Client: The target is a LytTr DNA-binding domain-containing protein from Butyrivibrio.

Target sequence: MSFPLVEGDADLRYEDIVFIDTCGRKCVFHTVDGRVFQIYRKLDVLQKEFEKHGFIRCHRYYMINRHFAVSLKNYVITLSDGSTFSVSRARYGDVKEKLL

Starting nanobody, numbered sequentially: QVQLVESGGGLVQAGDSLRLSCAASGRTSSTNAMAWFRQAPGKEREFVAAIRLESGITYYADSVRGRFTISKDNAKNTVNLRMNSLKSEDTAIYYCAATSSLTVREYLNPKNYDYWGQGTQVTVSS

The two are predicted to dock like this:
């Protein structure tokens, strides 16, 4: 299953996306091979689609792909690429349930 | 131009905690991440931790994971490094750096950072 890019020609597979965060008016997609891709969309717009593919909205500024989650400890998620993500207090219970 | 000024270094004993701060000024709007590097005598500058400034996502070298915490203080336009459970191996000059890169893999390599502070000495005695 693929997600089309802002640039139009390349598809990203959902399984190749480690996490999505924001930069200004764009969502920034971070892939397993370290490349980044951007689209002009709010993260709220993407949330429902990406939640169908194992992504978790743990903060207003980012979603993570739970396939890459290694741990959740003290409101912090660590992914397999070494990145760490704070979980907002309002979302913590939901995030913990989805990761367990 | 972005100017970075580190503070908070000093002499401490093993097991102690220390907090470094990096104040950023100038044209910071294009800066997307800030990081801490360190350099011990006779060694190359090595990555310690990085933070993406908008989202707050963080990265740590394996040698400091669980002991060090990088954070951002939005009110003061600063990035901090809280260092707990310090060891003699943590002795180094600590440098703050800033980059416009959005690519996480580039954060580990000092060559990908556009701006650097002067450094602050941290010395951990036994």
């Amino acid at each position: 299953m693929s997600f089309p890019l802002v640039e139009g020609d390349a598809d990203l597979r959902y399984e190749d996306i480690v996490f999505i965060d924001t930069c200004g008016r764009k969502c920034v997609f971070h892939t397993v091979d370290g490349r980044v891709f951007q689209i002009y969309r709010k993260l709220d717009v993407l949330q429902k689609e990406f939640e169908k593919h194992g992504f978790i909205r743990c903060h207003r500024y980012y979603m993570i792909n739970r396939h890459f989650a290694v741990s959740l400890k003290n409101y912090v998620i660590t992914l397999s690429d070494g990145s760490t993500f704070s979980v907002s207090r309002a979302r913590y219970g939901d995030v913990k349930e989805k990761l367990l | 131009q972005v100017q970075l000024v580190e503070s908070g270094g000093g002499l401490v004993q093993a097991g102690d905690s220390l907090r470094l701060s990096c104040a950023a000024s100038g044209r910071t709007s294009s800066t997307n991440a800030m990081a801490w590097f360190r350099q011990a005598p006779g060694k190359e500058r090595e990555f310690v931790a990085a933070i993406r400034l908008e989202s707050g996502i963080t990265y740590y070298a394996d040698s400091v994971r669980g002991r060090f915490t990088i954070s951002k203080d939005n009110a003061k336009n600063t990035v901090n490094l809280r260092m707990n459970s310090l060891k003699s191996e943590d002795t180094a000059i600590y440098y703050c750096a800033a980059t416009s890169s959005l690519t996480v893999r580039e954060y580990l390599n000092p060559k990908n950072y556009d701006y650097w502070g002067q450094g602050t000495q941290v010395t951990v005695s036994s």

Consultant: All the structures and binding effects here come from computation rather than measurement.

Client: In the first round, does mutating the binder's leucine 102 to phenylalanine and arginine 105 to glycine strengthen, weaken or preserve binding?

Consultant: Weakens it, by this estimate, so the starting design stays. In the binder's CDR3 loop, Leu102 rests against target Cys23 and Gln38, while Arg105 hydrogen-bonds to the backbone of target Val32 and Asp33. The variant has no reliable pose, and neither mutation can be blamed alone.

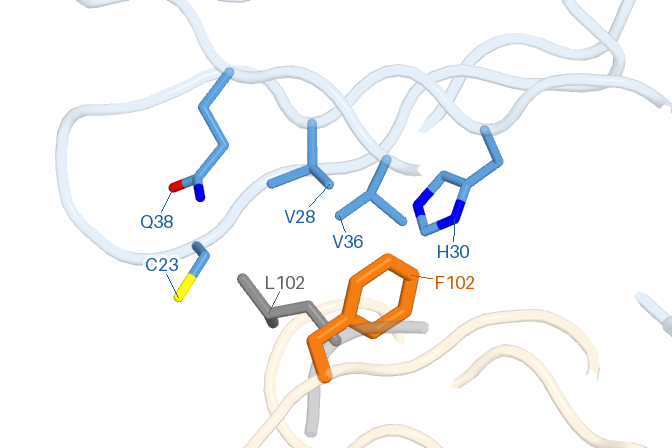
Leucine 102 to phenylalanine, overlaid on the earlier pose, with the old side chain gray, the new one orange and target residues including Cys23 and Gln38 blue. Only one of the repeated predictions is pictured each time, with dashes for its possible hydrogen bonds; the text counts only contacts that most of the models share.

Client: How does isoleucine 57 to arginine, with threonine 103 to tyrosine, stack up against the running best?

Consultant: Ahead on predicted binding, and both carry forward. In CDR2, Arg57 keeps isoleucine's packing against target Tyr62 and Phe85, gives up Phe19 and Asp21, and hydrogen-bonds to the Thr84 backbone. In CDR3, Tyr103 lies against target Arg35 and Val36, where threonine hardly reached the surface. Either gain might outweigh the contacts that binder Thr58 and Tyr59 lose.

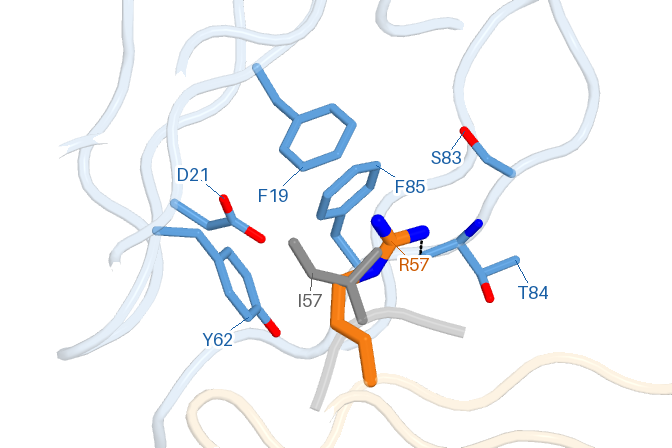
Isoleucine 57 to arginine, beside target Tyr62, Thr84 and Phe85.

Client: Rate arginine 57 to tryptophan together with valine 104 to serine.

Consultant: Beneficial, the prediction says, and both are kept. Trp57 packs against target Phe19, Ser83 and Phe85 and hydrogen-bonds to Ser83, while binder Thr58 regains its backbone pairing with target Thr84. Position 104 only grazes target His30 either way. A broad ring plausibly suits this aromatic patch, though the round doesn't isolate it.

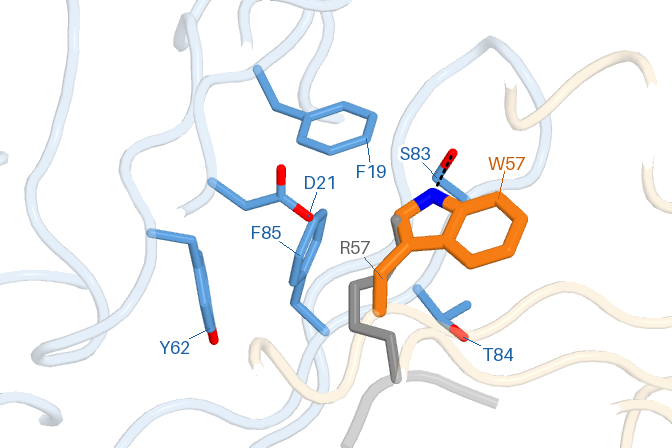
Arginine 57 to tryptophan, beside target Phe19, Ser83 and Phe85.

Client: What is your best estimate for glutamate 54 to isoleucine?

Consultant: Much weaker binding, by this estimate. Glu54 in CDR2 hydrogen-bonds to target Thr22 and the Gly24 backbone, and touches Cys23 and Tyr61. Isoleucine's side chain cannot form those bonds, which may be why no convincing complex emerges.

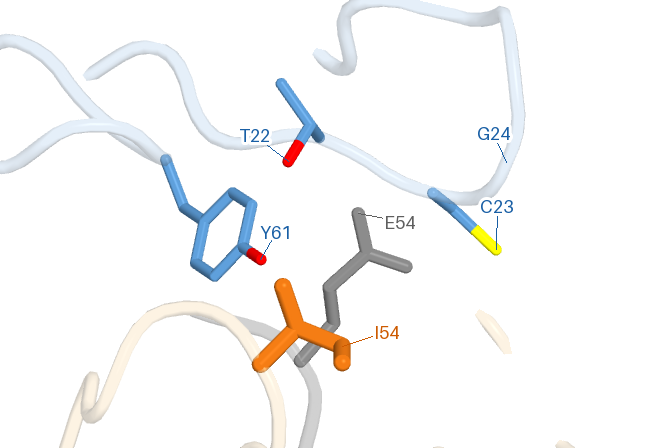
Glutamate 54 to isoleucine, near target Thr22, Cys23, Gly24 and Tyr61.

Client: How does arginine 52 to threonine, with tryptophan 57 to asparagine, compare with the running best?

Consultant: Far behind, as modelled, with no dependable pose. Arg52 in CDR2 forms a salt bridge with target Asp21. This pair removes both that positive charge and the binder's large ring at 57, and either loss could matter.

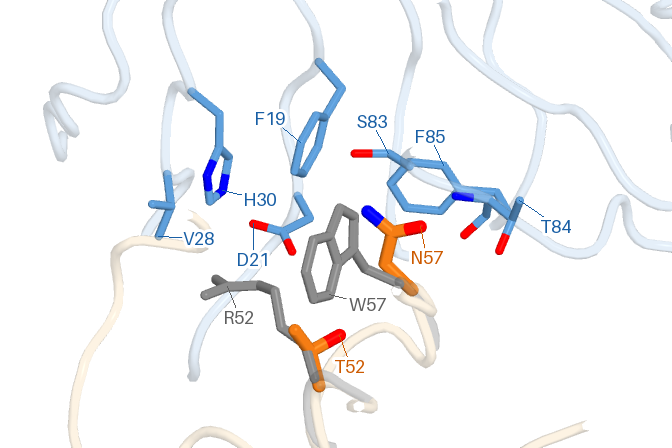
Arginine 52 to threonine and tryptophan 57 to asparagine, overlaid on the earlier pose near target Asp21 and Phe85.

Client: Rate tryptophan 57 to glycine plus tyrosine 103 to aspartate.

Consultant: Very harmful, by prediction, and the binder's placement becomes uncertain. Glycine offers no side chain to target Phe19 and Phe85, and charged aspartate seems a poor replacement for a ring against the target's nonpolar Val36.

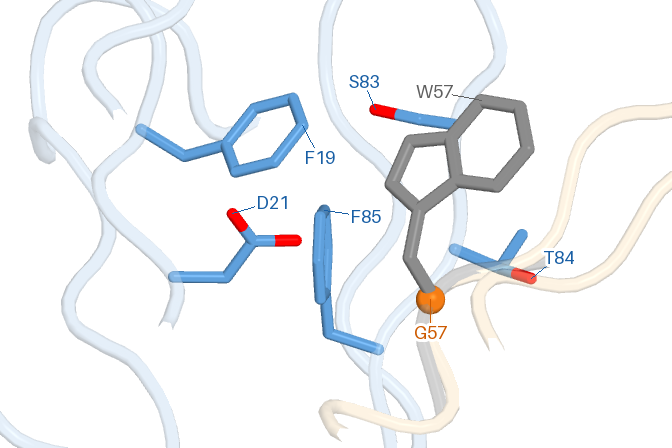
Tryptophan 57 to glycine, near target Phe19 and Phe85.

Client: Does serine 55 to asparagine strengthen, weaken or preserve binding?

Consultant: Weakens it greatly, by this estimate. Ser55 in CDR2 sits against target Asp21 and hydrogen-bonds to it. Asparagine is also polar but may be too long for that space, though there is no trustworthy pose to check.

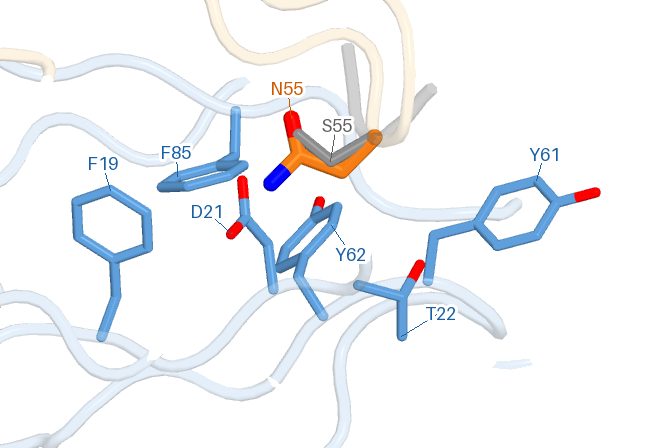
Serine 55 to asparagine, overlaid on the earlier pose near target Asp21 and Tyr62.

Client: Where does arginine 52 to lysine, with tyrosine 103 to alanine, stand?

Consultant: Far behind the running best in predicted binding, without a settled pose. Lysine keeps the charge but may not meet target Asp21 as arginine's forked tip does. Alanine also removes the ring against target Val36, so the cause is ambiguous.

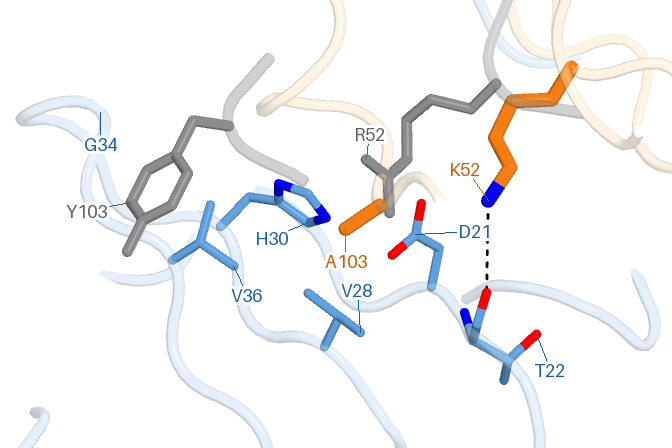
Arginine 52 to lysine and tyrosine 103 to alanine, near target Asp21 and Val36.

Client: Rate threonine 58 to isoleucine.

Consultant: Highly beneficial, as computed, and it joins the running best. This CDR2 position keeps its backbone-to-backbone hydrogen bond with target Thr84 but sheds its other bonds to that residue, while binder Tyr59 gains packing against target Ser83. Isoleucine favors extended backbones and might steady the pairing, but the contacts alone don't explain so large a gain.

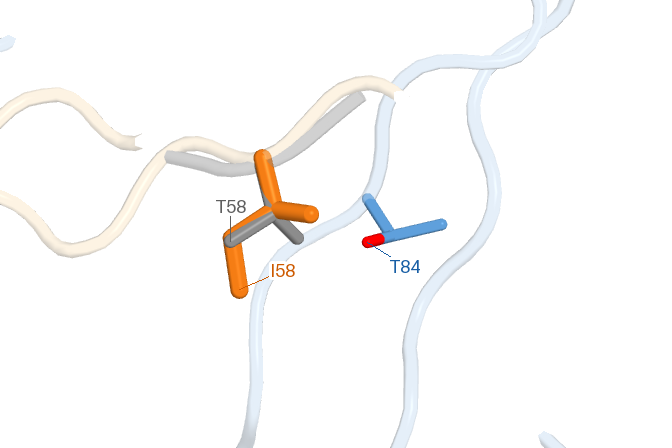
Threonine 58 to isoleucine, beside target Thr84.

Client: What would tryptophan 57 to valine do to binding?

Consultant: Weaken it sharply, by this estimate. Val57 touches target Phe19, Asp21, Tyr62 and Phe85 but loses the packing and hydrogen bond with Ser83. Binder Glu54 and Tyr59 lose some packing too. Hydrophobicity alone seems insufficient here without tryptophan's reach or its ring NH.

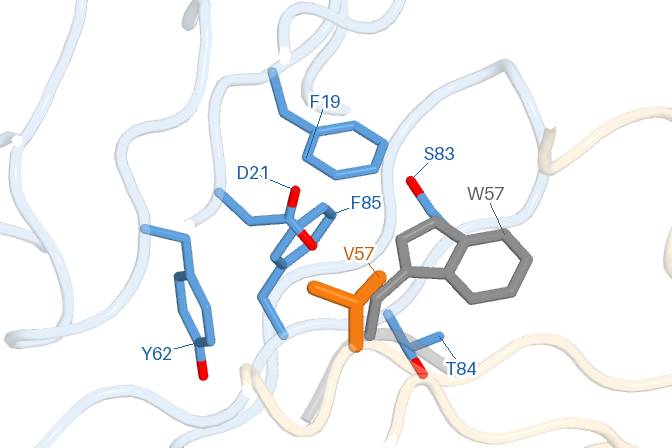
Tryptophan 57 to valine, among target Phe19, Tyr62, Ser83 and Phe85.

Client: How does arginine 52 to leucine, with glycine 56 to serine, stack up?

Consultant: Far behind, in the prediction, which cannot place the binder confidently. Leucine cannot form the salt bridge to target Asp21. Gly56 in CDR2 only brushes target Thr84 and Phe85, though its flexibility could matter to the loop.

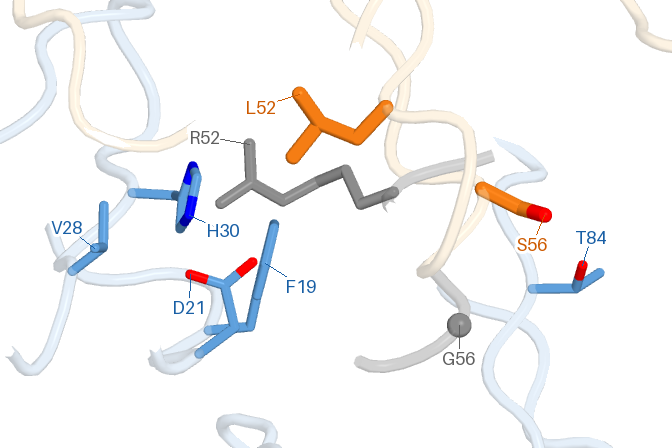
Arginine 52 to leucine and glycine 56 to serine, near target Asp21 and Thr84.

Client: Rate tyrosine 59 to phenylalanine plus tyrosine 103 to phenylalanine.

Consultant: Very harmful, as modelled. Each loses only a hydroxyl. Phe59 in CDR2 still lies against target Gly82 and Ser83, Phe103 draws back from target Val36, and binder Arg52 gains contact with target His30. These small shifts don't account for such a drop.

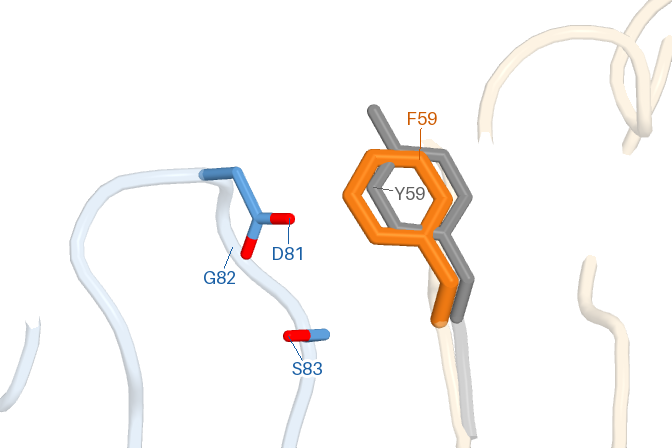
Tyrosine 59 to phenylalanine, beside target Asp81, Gly82 and Ser83.

Client: Your best estimate for arginine 105 to leucine?

Consultant: Binding is predicted to weaken greatly, with no reliable pose. Arg105 now only skims target Asp33 and Gly34, so direct contacts explain little. Longer-range attraction to that aspartate is a possibility, and would also fit the earlier glycine variant.

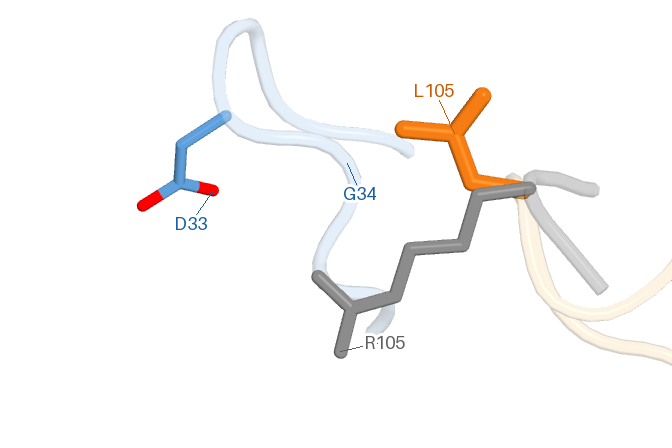
Arginine 105 to leucine, near target Asp33 and Gly34.

Client: How does glycine 56 to tyrosine, with tyrosine 103 to phenylalanine, compare?

Consultant: Far behind the running best, as computed. Tyr56, like glycine, scarcely meets target Thr84 and Phe85, and Phe103 keeps the packing against target Val36. The contacts leave this result unexplained.

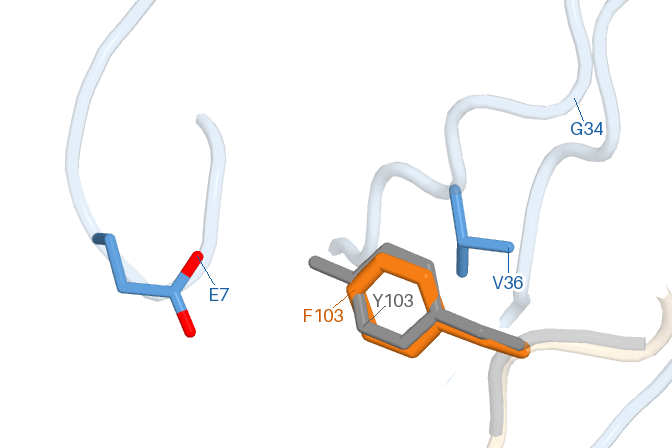
Tyrosine 103 to phenylalanine, near target Glu7, Gly34 and Val36.

Client: Rate glutamate 54 to arginine plus leucine 102 to isoleucine.

Consultant: Very harmful, by prediction, with the pose left in doubt. Arginine puts a hydrogen-bond donor where glutamate offered acceptors to target Thr22 and Gly24. Isoleucine branches earlier than leucine and may fit differently against target Cys23 and Val28. Either could be responsible.

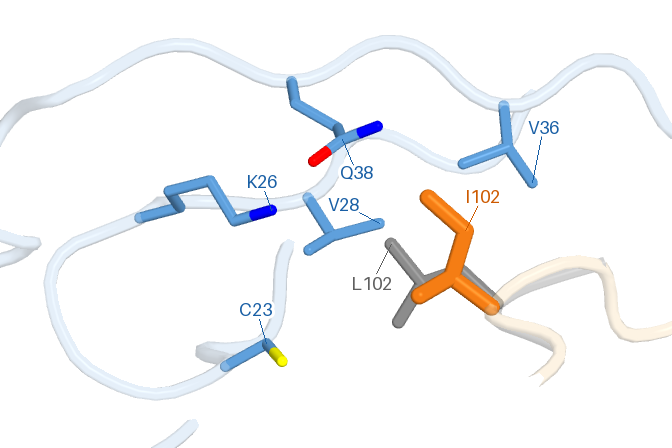
Leucine 102 to isoleucine, overlaid on the earlier pose near target Cys23 and Val28.

Client: Does serine 55 to valine, with tryptophan 57 to isoleucine, strengthen, weaken or preserve binding?

Consultant: Weakens it severely, by this estimate. Val55 touches target Asp21 and Tyr61 without serine's hydrogen bond, and Ile57 meets the aromatic patch but misses target Ser83. Binder Glu54 also loses its bond to target Thr22. New hydrogen bonds from binder Arg52 and Ile58 apparently don't compensate.

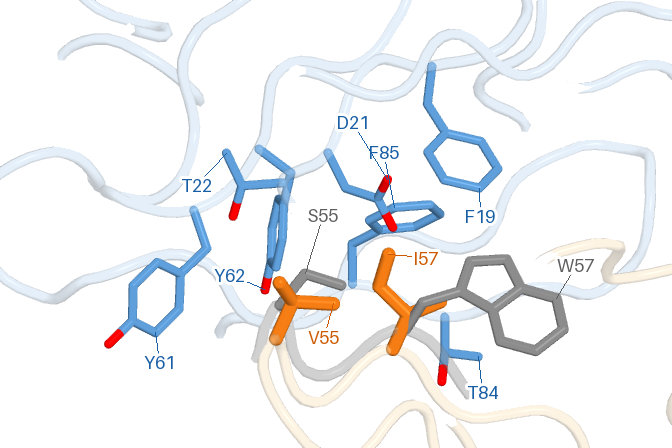
Serine 55 to valine and tryptophan 57 to isoleucine, near target Asp21, Tyr61 and Phe85.

Client: Where does serine 55 to phenylalanine stand?

Consultant: Far behind, as modelled, with no convincing complex. The ring cannot replace serine's hydrogen bond to target Asp21 and probably crowds the site. The asparagine and valine variants likewise fit a preference for a small hydroxyl-bearing residue.

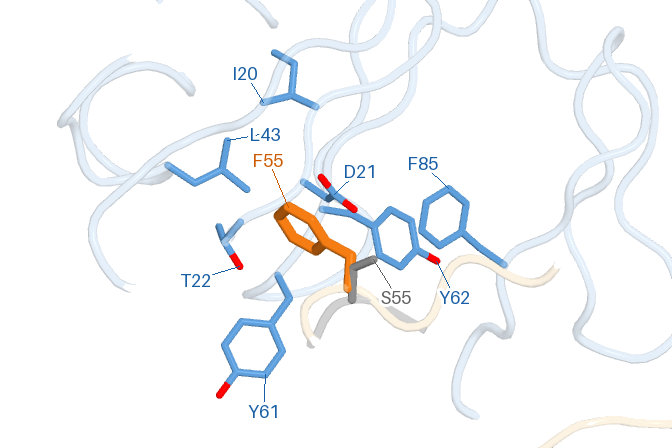
Serine 55 to phenylalanine, overlaid on the earlier pose near target Asp21, Tyr61 and Tyr62.

Client: Rate tryptophan 57 to tyrosine plus leucine 102 to isoleucine.

Consultant: Very harmful, the prediction says, and the pose is unresolved. Tyrosine may not span target Phe19, Ser83 and Phe85 as tryptophan does, or isoleucine may sit poorly against target Cys23 and Val28. Similar chemistry doesn't guarantee a similar fit.

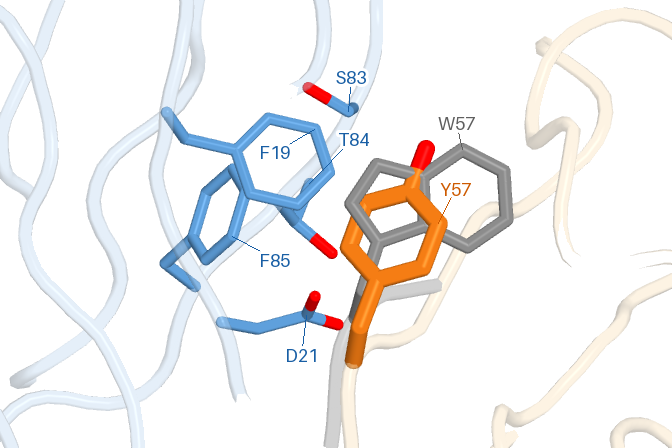
Tryptophan 57 to tyrosine, near target Phe19, Ser83 and Phe85.

Client: What is your estimate for serine 55 to asparagine, now that the binder carries Ile58?

Consultant: Again much weaker predicted binding, and again no dependable pose. Serine's close hydrogen bond to target Asp21 appears hard to replace in this background too.

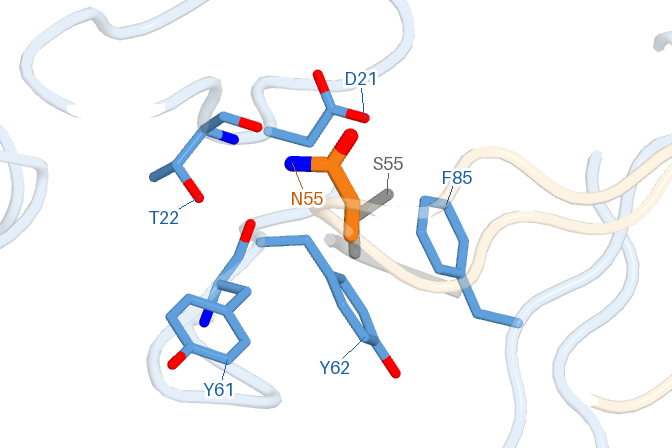
Serine 55 to asparagine, overlaid on the earlier pose near target Asp21, Thr22 and Tyr61.

Client: Which design is best overall?

Consultant: The one combining isoleucine 57 to tryptophan, threonine 58 to isoleucine, threonine 103 to tyrosine and valine 104 to serine. It is predicted to bind far better than the start, with a confidently modelled interface.

Final sequence: QVQLVESGGGLVQAGDSLRLSCAASGRTSSTNAMAWFRQAPGKEREFVAAIRLESGWIYYADSVRGRFTISKDNAKNTVNLRMNSLKSEDTAIYYCAATSSLYSREYLNPKNYDYWGQGTQVTVSS

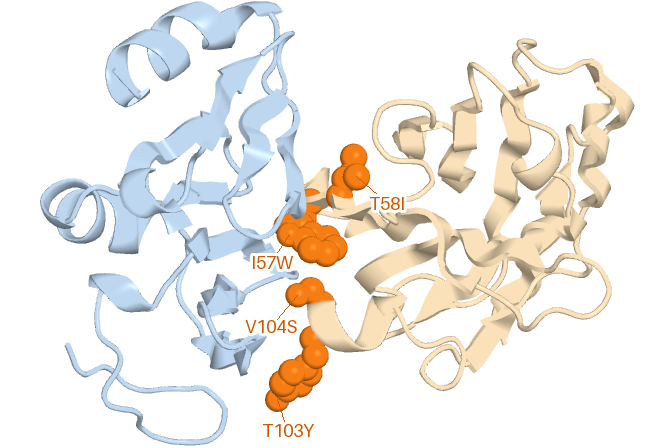
The final complex, with the target pale blue, the binder pale orange and the side chains that differ from the start as orange spheres.

Client: So what does this target want from a binder?

Consultant: The predictions favor an interface carried mainly by CDR2. Its polar part has Arg52 and a small Ser55 engaging target Asp21, and Glu54 bonding to target Thr22 and Gly24. Beside them, Trp57 covers target Phe19 and Phe85 while reaching Ser83, and Ile58 pairs its backbone with target Thr84. Binder Tyr59 and framework Arg65 meet the target around Gly82. In CDR3, they favor Leu102 against target Cys23 and Val28, Tyr103 against target Val36, and keeping Arg105 despite its slight contact.

Single mutations support the choices at binder positions 54, 55, 57, 58 and 105, while the rest depend on paired mutations or contacts alone. The predictions argue against a hydrophobic residue at 54 or 105, a larger one at 55 or a smaller one at 57, and more tentatively against replacing the binder's Arg52, Gly56 or Leu102, or removing its tyrosine hydroxyls at 59 and 103.